The target is a cupin domain-containing protein from Bacteroidota, possibly just one domain of it.

Target sequence: MVVDEIDLGHESGQPIAPFKGSKFIVYPNQTSPLDIHDVKECWFIAAGSGIVTCNGATEKAVNPGDVLFFNSQQSHQVFNNGPENLLVFSVWWK

Starting nanobody, numbered sequentially along the chain: EVQLVESGGGLVRAGGSLRLSCAASLRGLDLDNVILGWFRQDPGKEREFVAAITYNGRETSYPDSVKGRFTISKDNARNAVYLQMNNLKPEDTAVYYCAVYDSRLHPGGGYTYWGQGTQVTVSS

Every structure here, and every verdict on whether binding rises, falls or holds, is computed rather than measured.

## I35D in CDR1

We begin with I35D, at a binder isoleucine that rests against the target's D35 and I36. This variant's predicted affinity falls far below that of the starting sequence, which remains our working design. No reliable pose emerges. We have probably lost a hydrophobic contact while putting a negative charge beside the target's own aspartate.

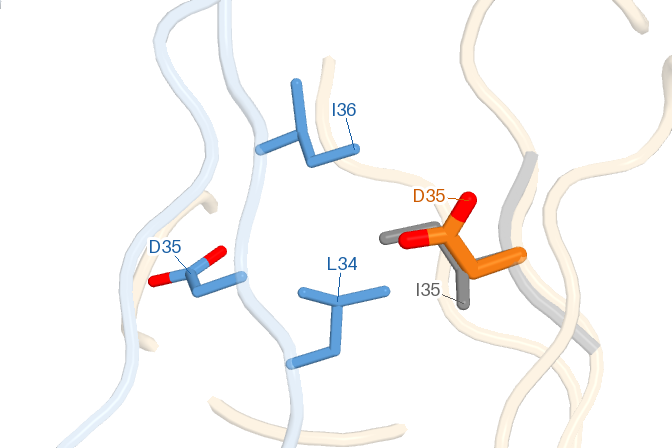
I35D laid onto the earlier pose, with the old side chain gray, the new one orange, and target residues L34, D35 and I36 blue. The close-ups each come from a single predicted structure, whose polar contacts are dashed; the text goes by what most predictions agree on, which may be fewer bonds.

## Y111N in CDR3

Y111N replaces a binder tyrosine that only grazes the target's P33 and L34. Bearing this edit, the binder is predicted to bind less strongly. The asparagine finds no lasting contact, although other CDR3 residues pick up the target's D35, E41 and W92. The ring may contribute more than its light touch suggests, perhaps by supporting the loop.

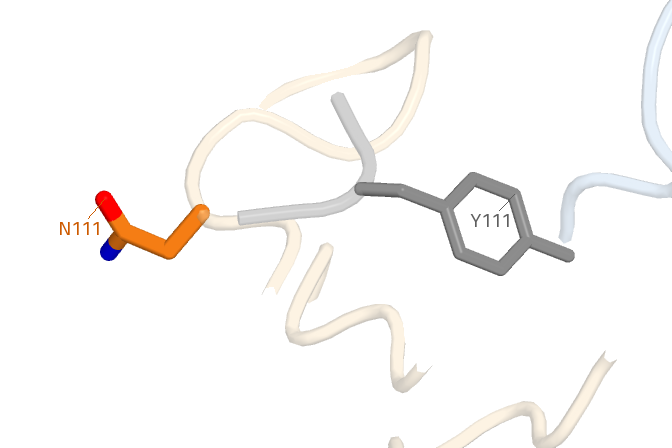
Y111N, with the old binder laid onto the new pose and no target residue close enough to draw.

## I35K in CDR1

With I35K, we put a positive charge on the binder where isoleucine meets the target's D35 and I36. The computed call is much weaker binding, and the model cannot place the binder with confidence. You might expect lysine to pair with that aspartate, but both charges fare badly here, suggesting that the position needs nonpolar contact.

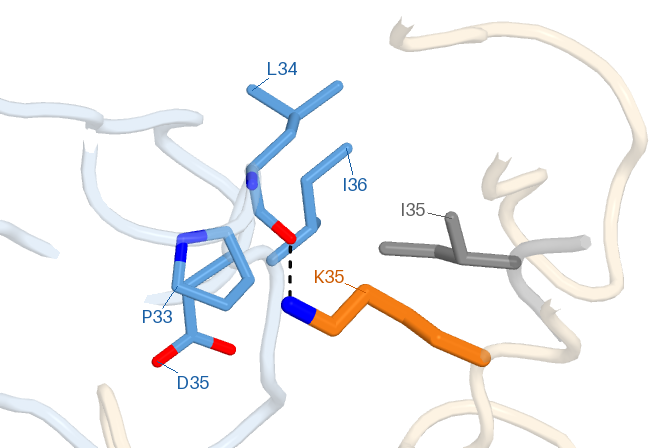
I35K beside target residues P33, L34, D35 and I36.

## T54N and P107R

This variant has two edits. T54N changes a CDR2 threonine that brushes the target's L34 and I36, and P107R changes a CDR3 proline nestled against the target's H37, V39 and W92. Against the working design, the pair is predicted to be far weaker, with no dependable pose. A long, charged arginine could suit that largely nonpolar patch poorly, but we cannot separate the two effects.

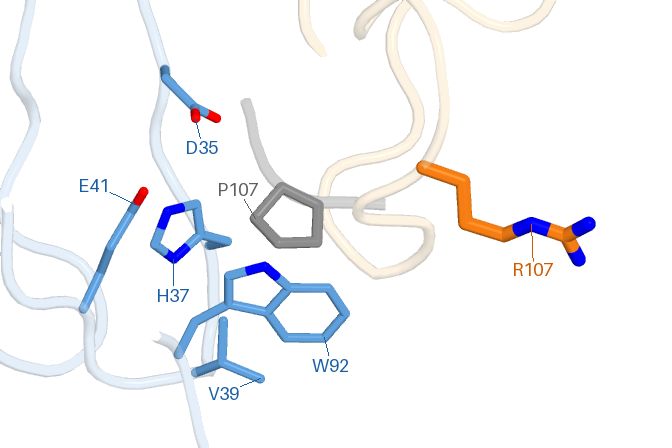
P107R laid onto the earlier pose, near target residues H37, V39, E41 and W92.

## G109Y in CDR3

G109Y adds an aromatic ring at a binder glycine with no consistent target contact. The modelled interface is plausibly less stable afterwards. The tyrosine just reaches the target's E5, and the binder's E46 gains a hydrogen bond to target Y27. Those contacts don't explain the decline; the loop may need glycine's flexibility.

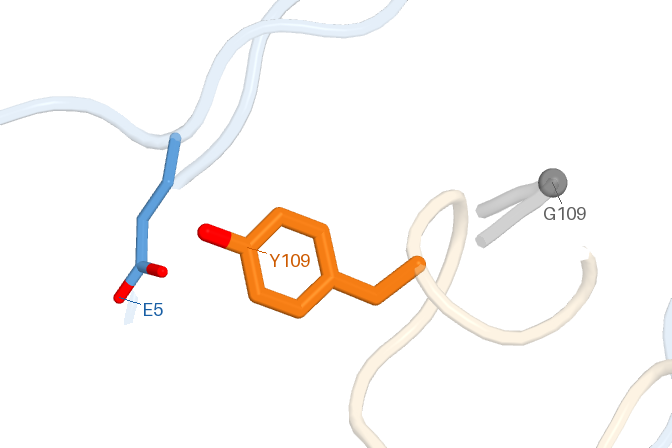
G109Y near target E5, with the old binder laid onto the new pose.

## I35M in CDR1

I35M keeps a hydrophobic binder side chain next to the target's D35 and I36. If we introduce it, binding is expected to weaken. Methionine retains those neighbours and also reaches target L34, but the binder's A52 loses its contact with that leucine. The penalty is smaller than for either charge, so nonpolar character seems to help, with isoleucine's branched shape fitting better.

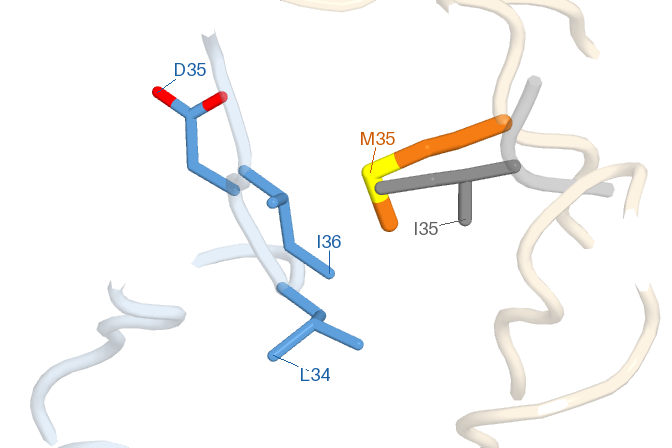
I35M with target residues L34, D35 and I36.

## P107Y in CDR3

P107Y alters only the binder proline that lies against the target's H37, V39 and W92. Predicted affinity decreases relative to the working design. Despite its size, the tyrosine makes no persistent target contact. Proline's compact ring probably fits this patch, and shapes the loop, in a way that a bulky side chain cannot.

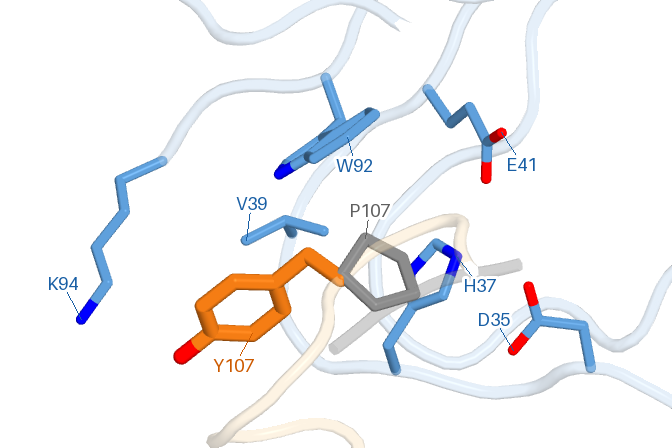
P107Y with surrounding target residues, including H37, V39 and W92.

## S61R in CDR2

S61R replaces a binder serine that touches the target's L34 and hydrogen-bonds to its Q77. Carrying arginine, the binder is predicted to bind far less strongly, and its placement becomes uncertain. A likely reason is that a short hydroxyl suits this spot, while arginine needs much more room. We still have the starting sequence as our working design.

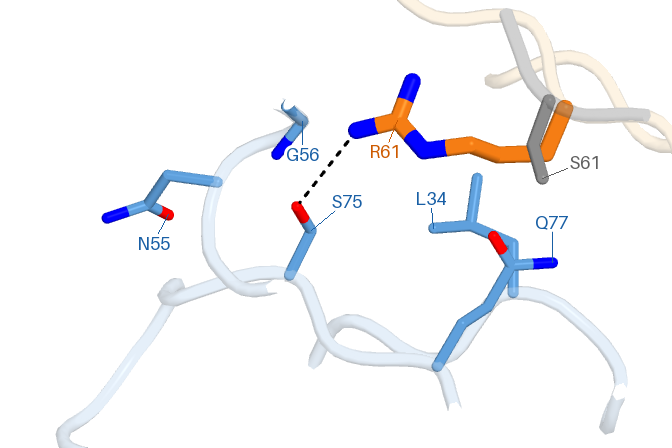
S61R near target residues L34, S75 and Q77.

## R104K in CDR3

R104K swaps one positive residue for another at a binder position with no regular hold on the target. The computed call is improved binding, so this variant becomes the working design. Lysine makes no stable contact either, which leaves the gain unexplained by the contacts.

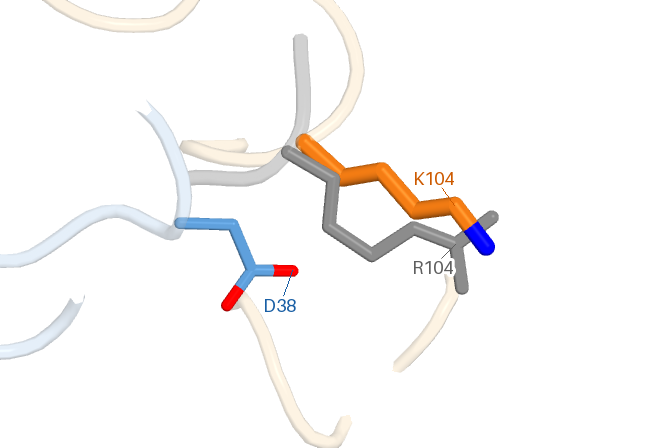
R104K near target D38.

## S61R alongside K104

Now S61R goes into the binder that carries K104, again replacing the serine that meets the target's L34 and Q77. Compared with the working design, it is predicted to be much weaker. This time we have a pose to inspect. Arginine touches both residues and hydrogen-bonds to target S75, but the serine's bond to Q77 is gone, and the binder's E59 comes away from L34. That fits the idea of crowding.

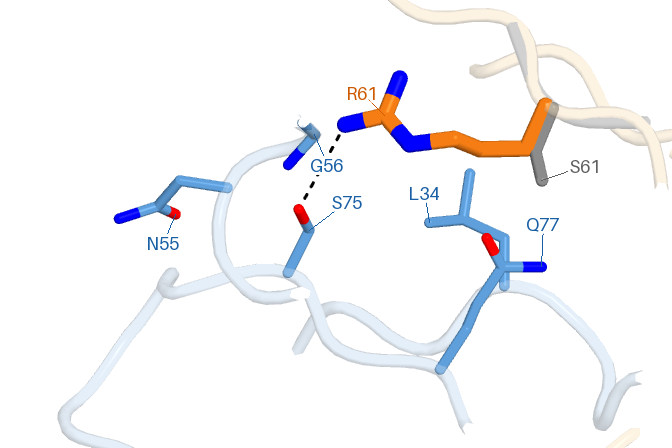
S61R among target residues L34, G56, S75 and Q77.

## D102E in CDR3

D102E lengthens a binder aspartate that has no sustained target contact. The modelled interface is plausibly far less stable. Glutamate also stays clear of the target, while the binder's E46 trades contact with target V2 for a hydrogen bond to the M1 backbone. Such small changes hardly explain the loss, so aspartate may have a role in shaping CDR3.

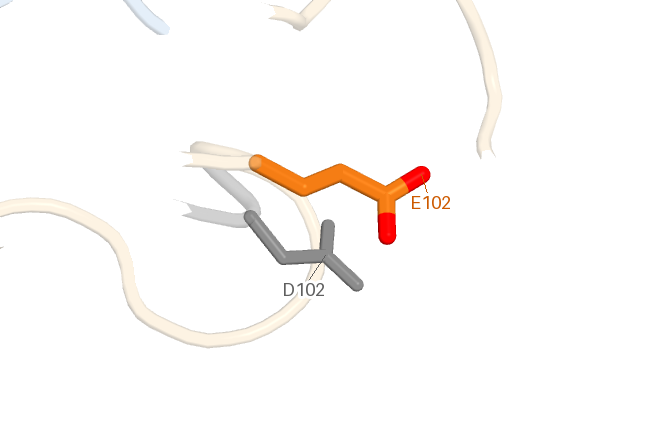
D102E, with no target residue near enough to be drawn.

## Y101T in CDR3

Y101T shortens a binder tyrosine that both leans on and hydrogen-bonds to the target's D35. If this edit goes in, binding is expected to weaken sharply. Threonine keeps no target contact, and the binder's S103 lets go of target I36 and H37. New contacts appear with the target's G56, E41 and W92, but apparently cannot make up for the losses around D35.

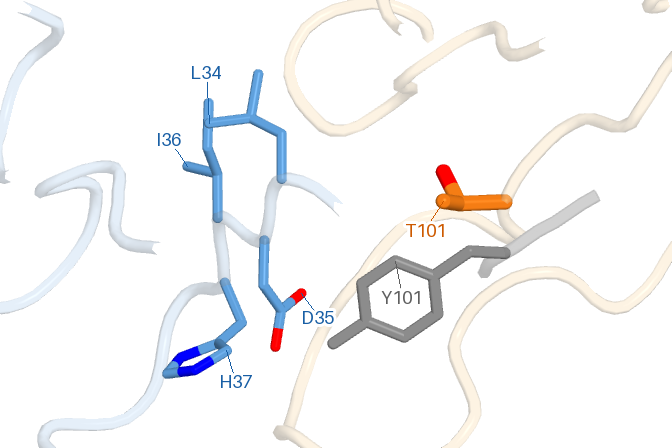
Y101T facing target residues L34, D35, I36 and H37.

## Y101N in CDR3

Y101N puts an amide in place of that same binder tyrosine, the partner of target D35. Predicted affinity roughly matches that of the working design, which we keep. Asparagine preserves the hydrogen bond without the ring's packing, and the binder's Y111 gains a bond to the backbone of target L34. Set beside threonine, this suggests that the polar link to D35 matters more than the ring.

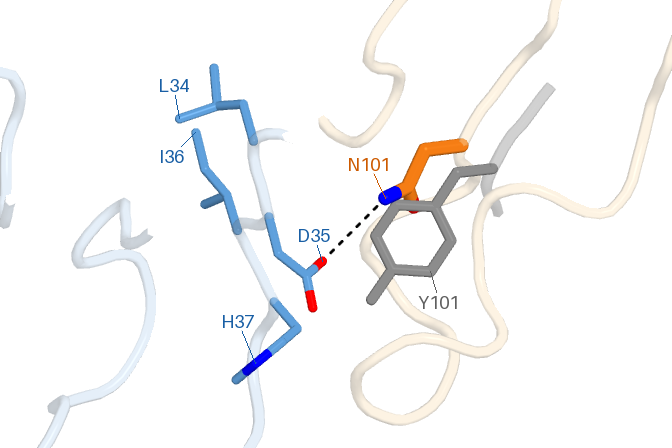
Y101N facing target residues L34, D35, I36 and H37.

## T54I and Y111S

Here T54I changes the CDR2 threonine that skims the target's L34 and I36, while Y111S removes a CDR3 ring now resting on target P33. With both edits, the binder is predicted to bind much less strongly, and no trustworthy pose results. Losing the ring could contribute, as Y111N suggests, but we cannot assign the drop to either edit.

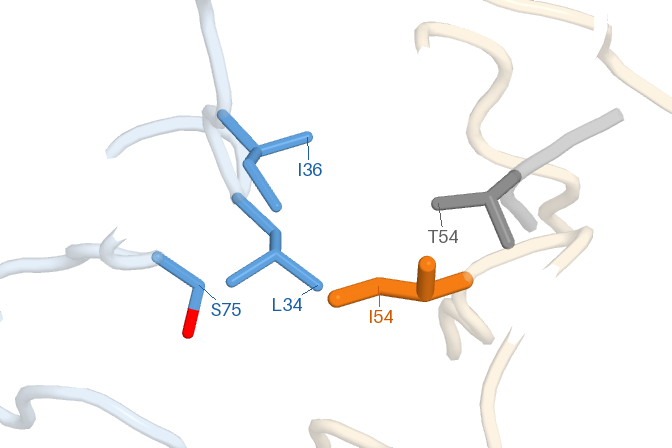
T54I near target residues L34, I36 and S75.

## G108P in CDR3

G108P replaces a binder glycine that makes only glancing contact with the target's V3, D35 and H37. The computed call is improved binding, and we carry this edit forward with K104. The new proline settles against the target's H37, E41 and W92. There are costs: binder Y101 loses its packing against D35, S103 its bond to the I36 backbone, and P107 its contact with V39. Filling the space beside the tryptophan, and perhaps stiffening the loop, seems to outweigh them.

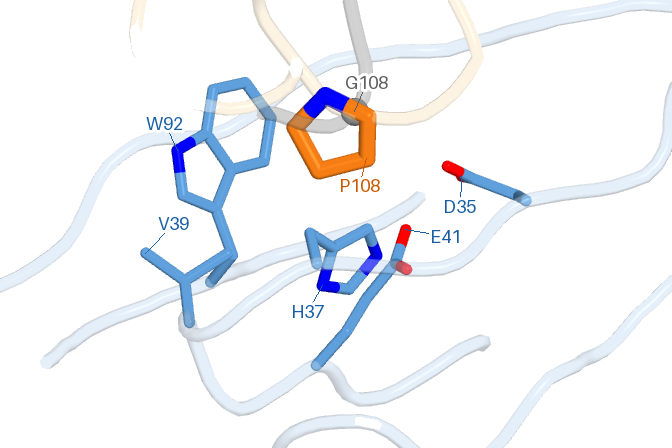
G108P with nearby target residues, including H37, E41 and W92.

## I35T in CDR1

I35T keeps the branching of the binder isoleucine next to target D35 and I36, but is smaller and polar. Against the working design, it is predicted to be far weaker. Threonine instead touches target L34 and hydrogen-bonds to its backbone, and the pose shifts. CDR1 gains contacts with the target's H37, D38 and Q73, while framework residues F39 and E46 lose target P33 and Y27, respectively. Isoleucine probably helps seat the whole binder.

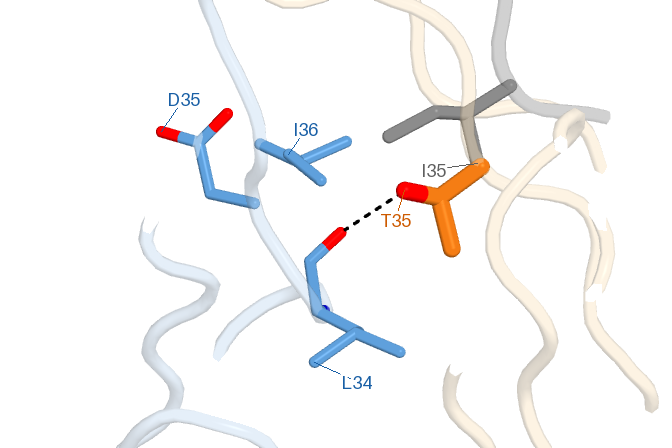
I35T with target residues L34, D35 and I36.

## S61Y in CDR2

S61Y puts a large ring where the binder's serine contacts target L34 and bonds to Q77. The resulting modelled interface is plausibly much less stable. Tyrosine touches both residues but lacks the hydrogen bond. Binder E59 again loses target L34, and E46 loses its bond to target Y27. As with arginine, bulk seems to disrupt a close polar fit.

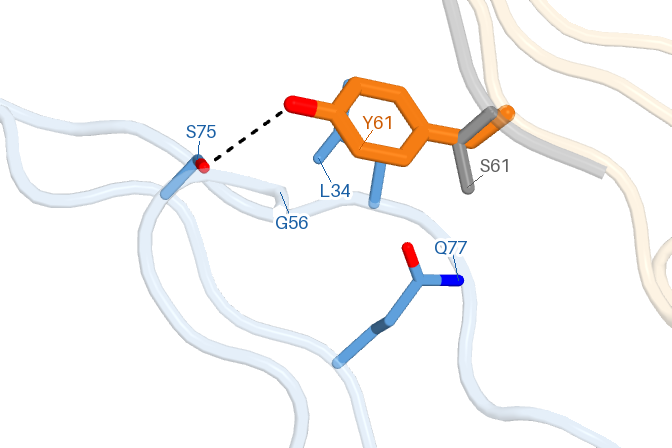
S61Y among target residues L34, G56, S75 and Q77.

## N33G and Y101K

N33G removes a CDR1 side chain that now scarcely reaches the target's D38, and Y101K replaces the CDR3 tyrosine hydrogen-bonded to target D35. If we introduce both, binding is expected to improve, so this becomes the working design. Glycine has no lasting contact, while lysine forms a salt bridge with D35. Binder E46 gains backbone bonds to target M1 and V2 but loses its bond to Y27; binder E48 and S103 part from target Q30 and H37, respectively. The charge pair is an attractive explanation, though neither edit is tested alone.

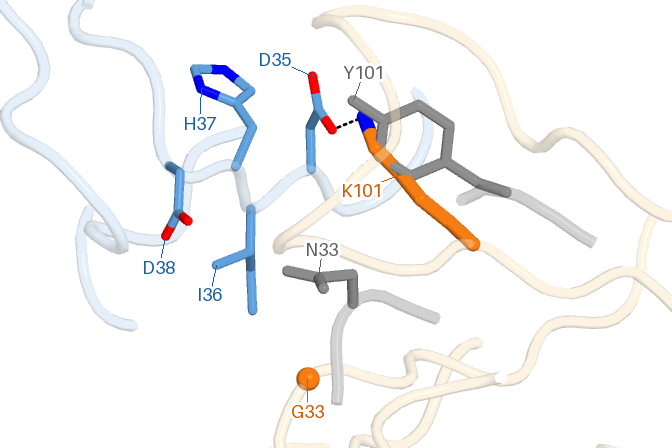
Y101K and N33G with target residues D35, I36, H37 and D38.

## What this target asks of a binder

The best design overall carries N33G, Y101K, R104K and G108P. It has a confidently modelled interface and is predicted to bind far better than the starting nanobody.

Final sequence: EVQLVESGGGLVRAGGSLRLSCAASLRGLDLDGVILGWFRQDPGKEREFVAAITYNGRETSYPDSVKGRFTISKDNARNAVYLQMNNLKPEDTAVYYCAVKDSKLHPPGGYTYWGQGTQVTVSS

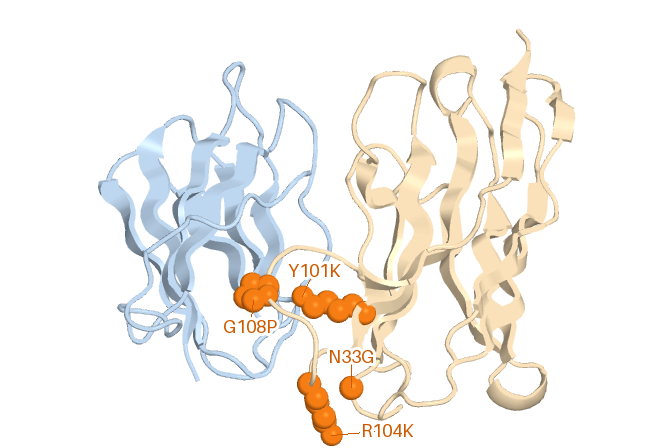
The final complex, with the target pale blue, the binder pale orange, and side chains that differ from the start as orange spheres.

The predictions favor a binder that closely follows the target loop from P33 to V39. Binder F39, F49 and Y111 supply aromatic surfaces for target P33, while A52, E59 and S61 gather around target L34. At the edge, framework E46 and R47 hold the target's N-terminus.

At binder position 35, the predictions favor hydrophobic, branched isoleucine against target I36. At 61, they favor a small serine that bonds to target Q77. Position 101 appears to need a polar partner for target D35, with lysine in the best design. Compact prolines at 107 and 108 suit the patch around target W92, and lysine is preferred to arginine at 104, where it ends up touching target D38.

The predictions argue against charged or polar replacements at binder position 35, bulk at 61, 107 or 109, and giving up the link to target D35. They also favor keeping binder D102 and Y111, since even a residue that touches the target little or not at all can be costly to change.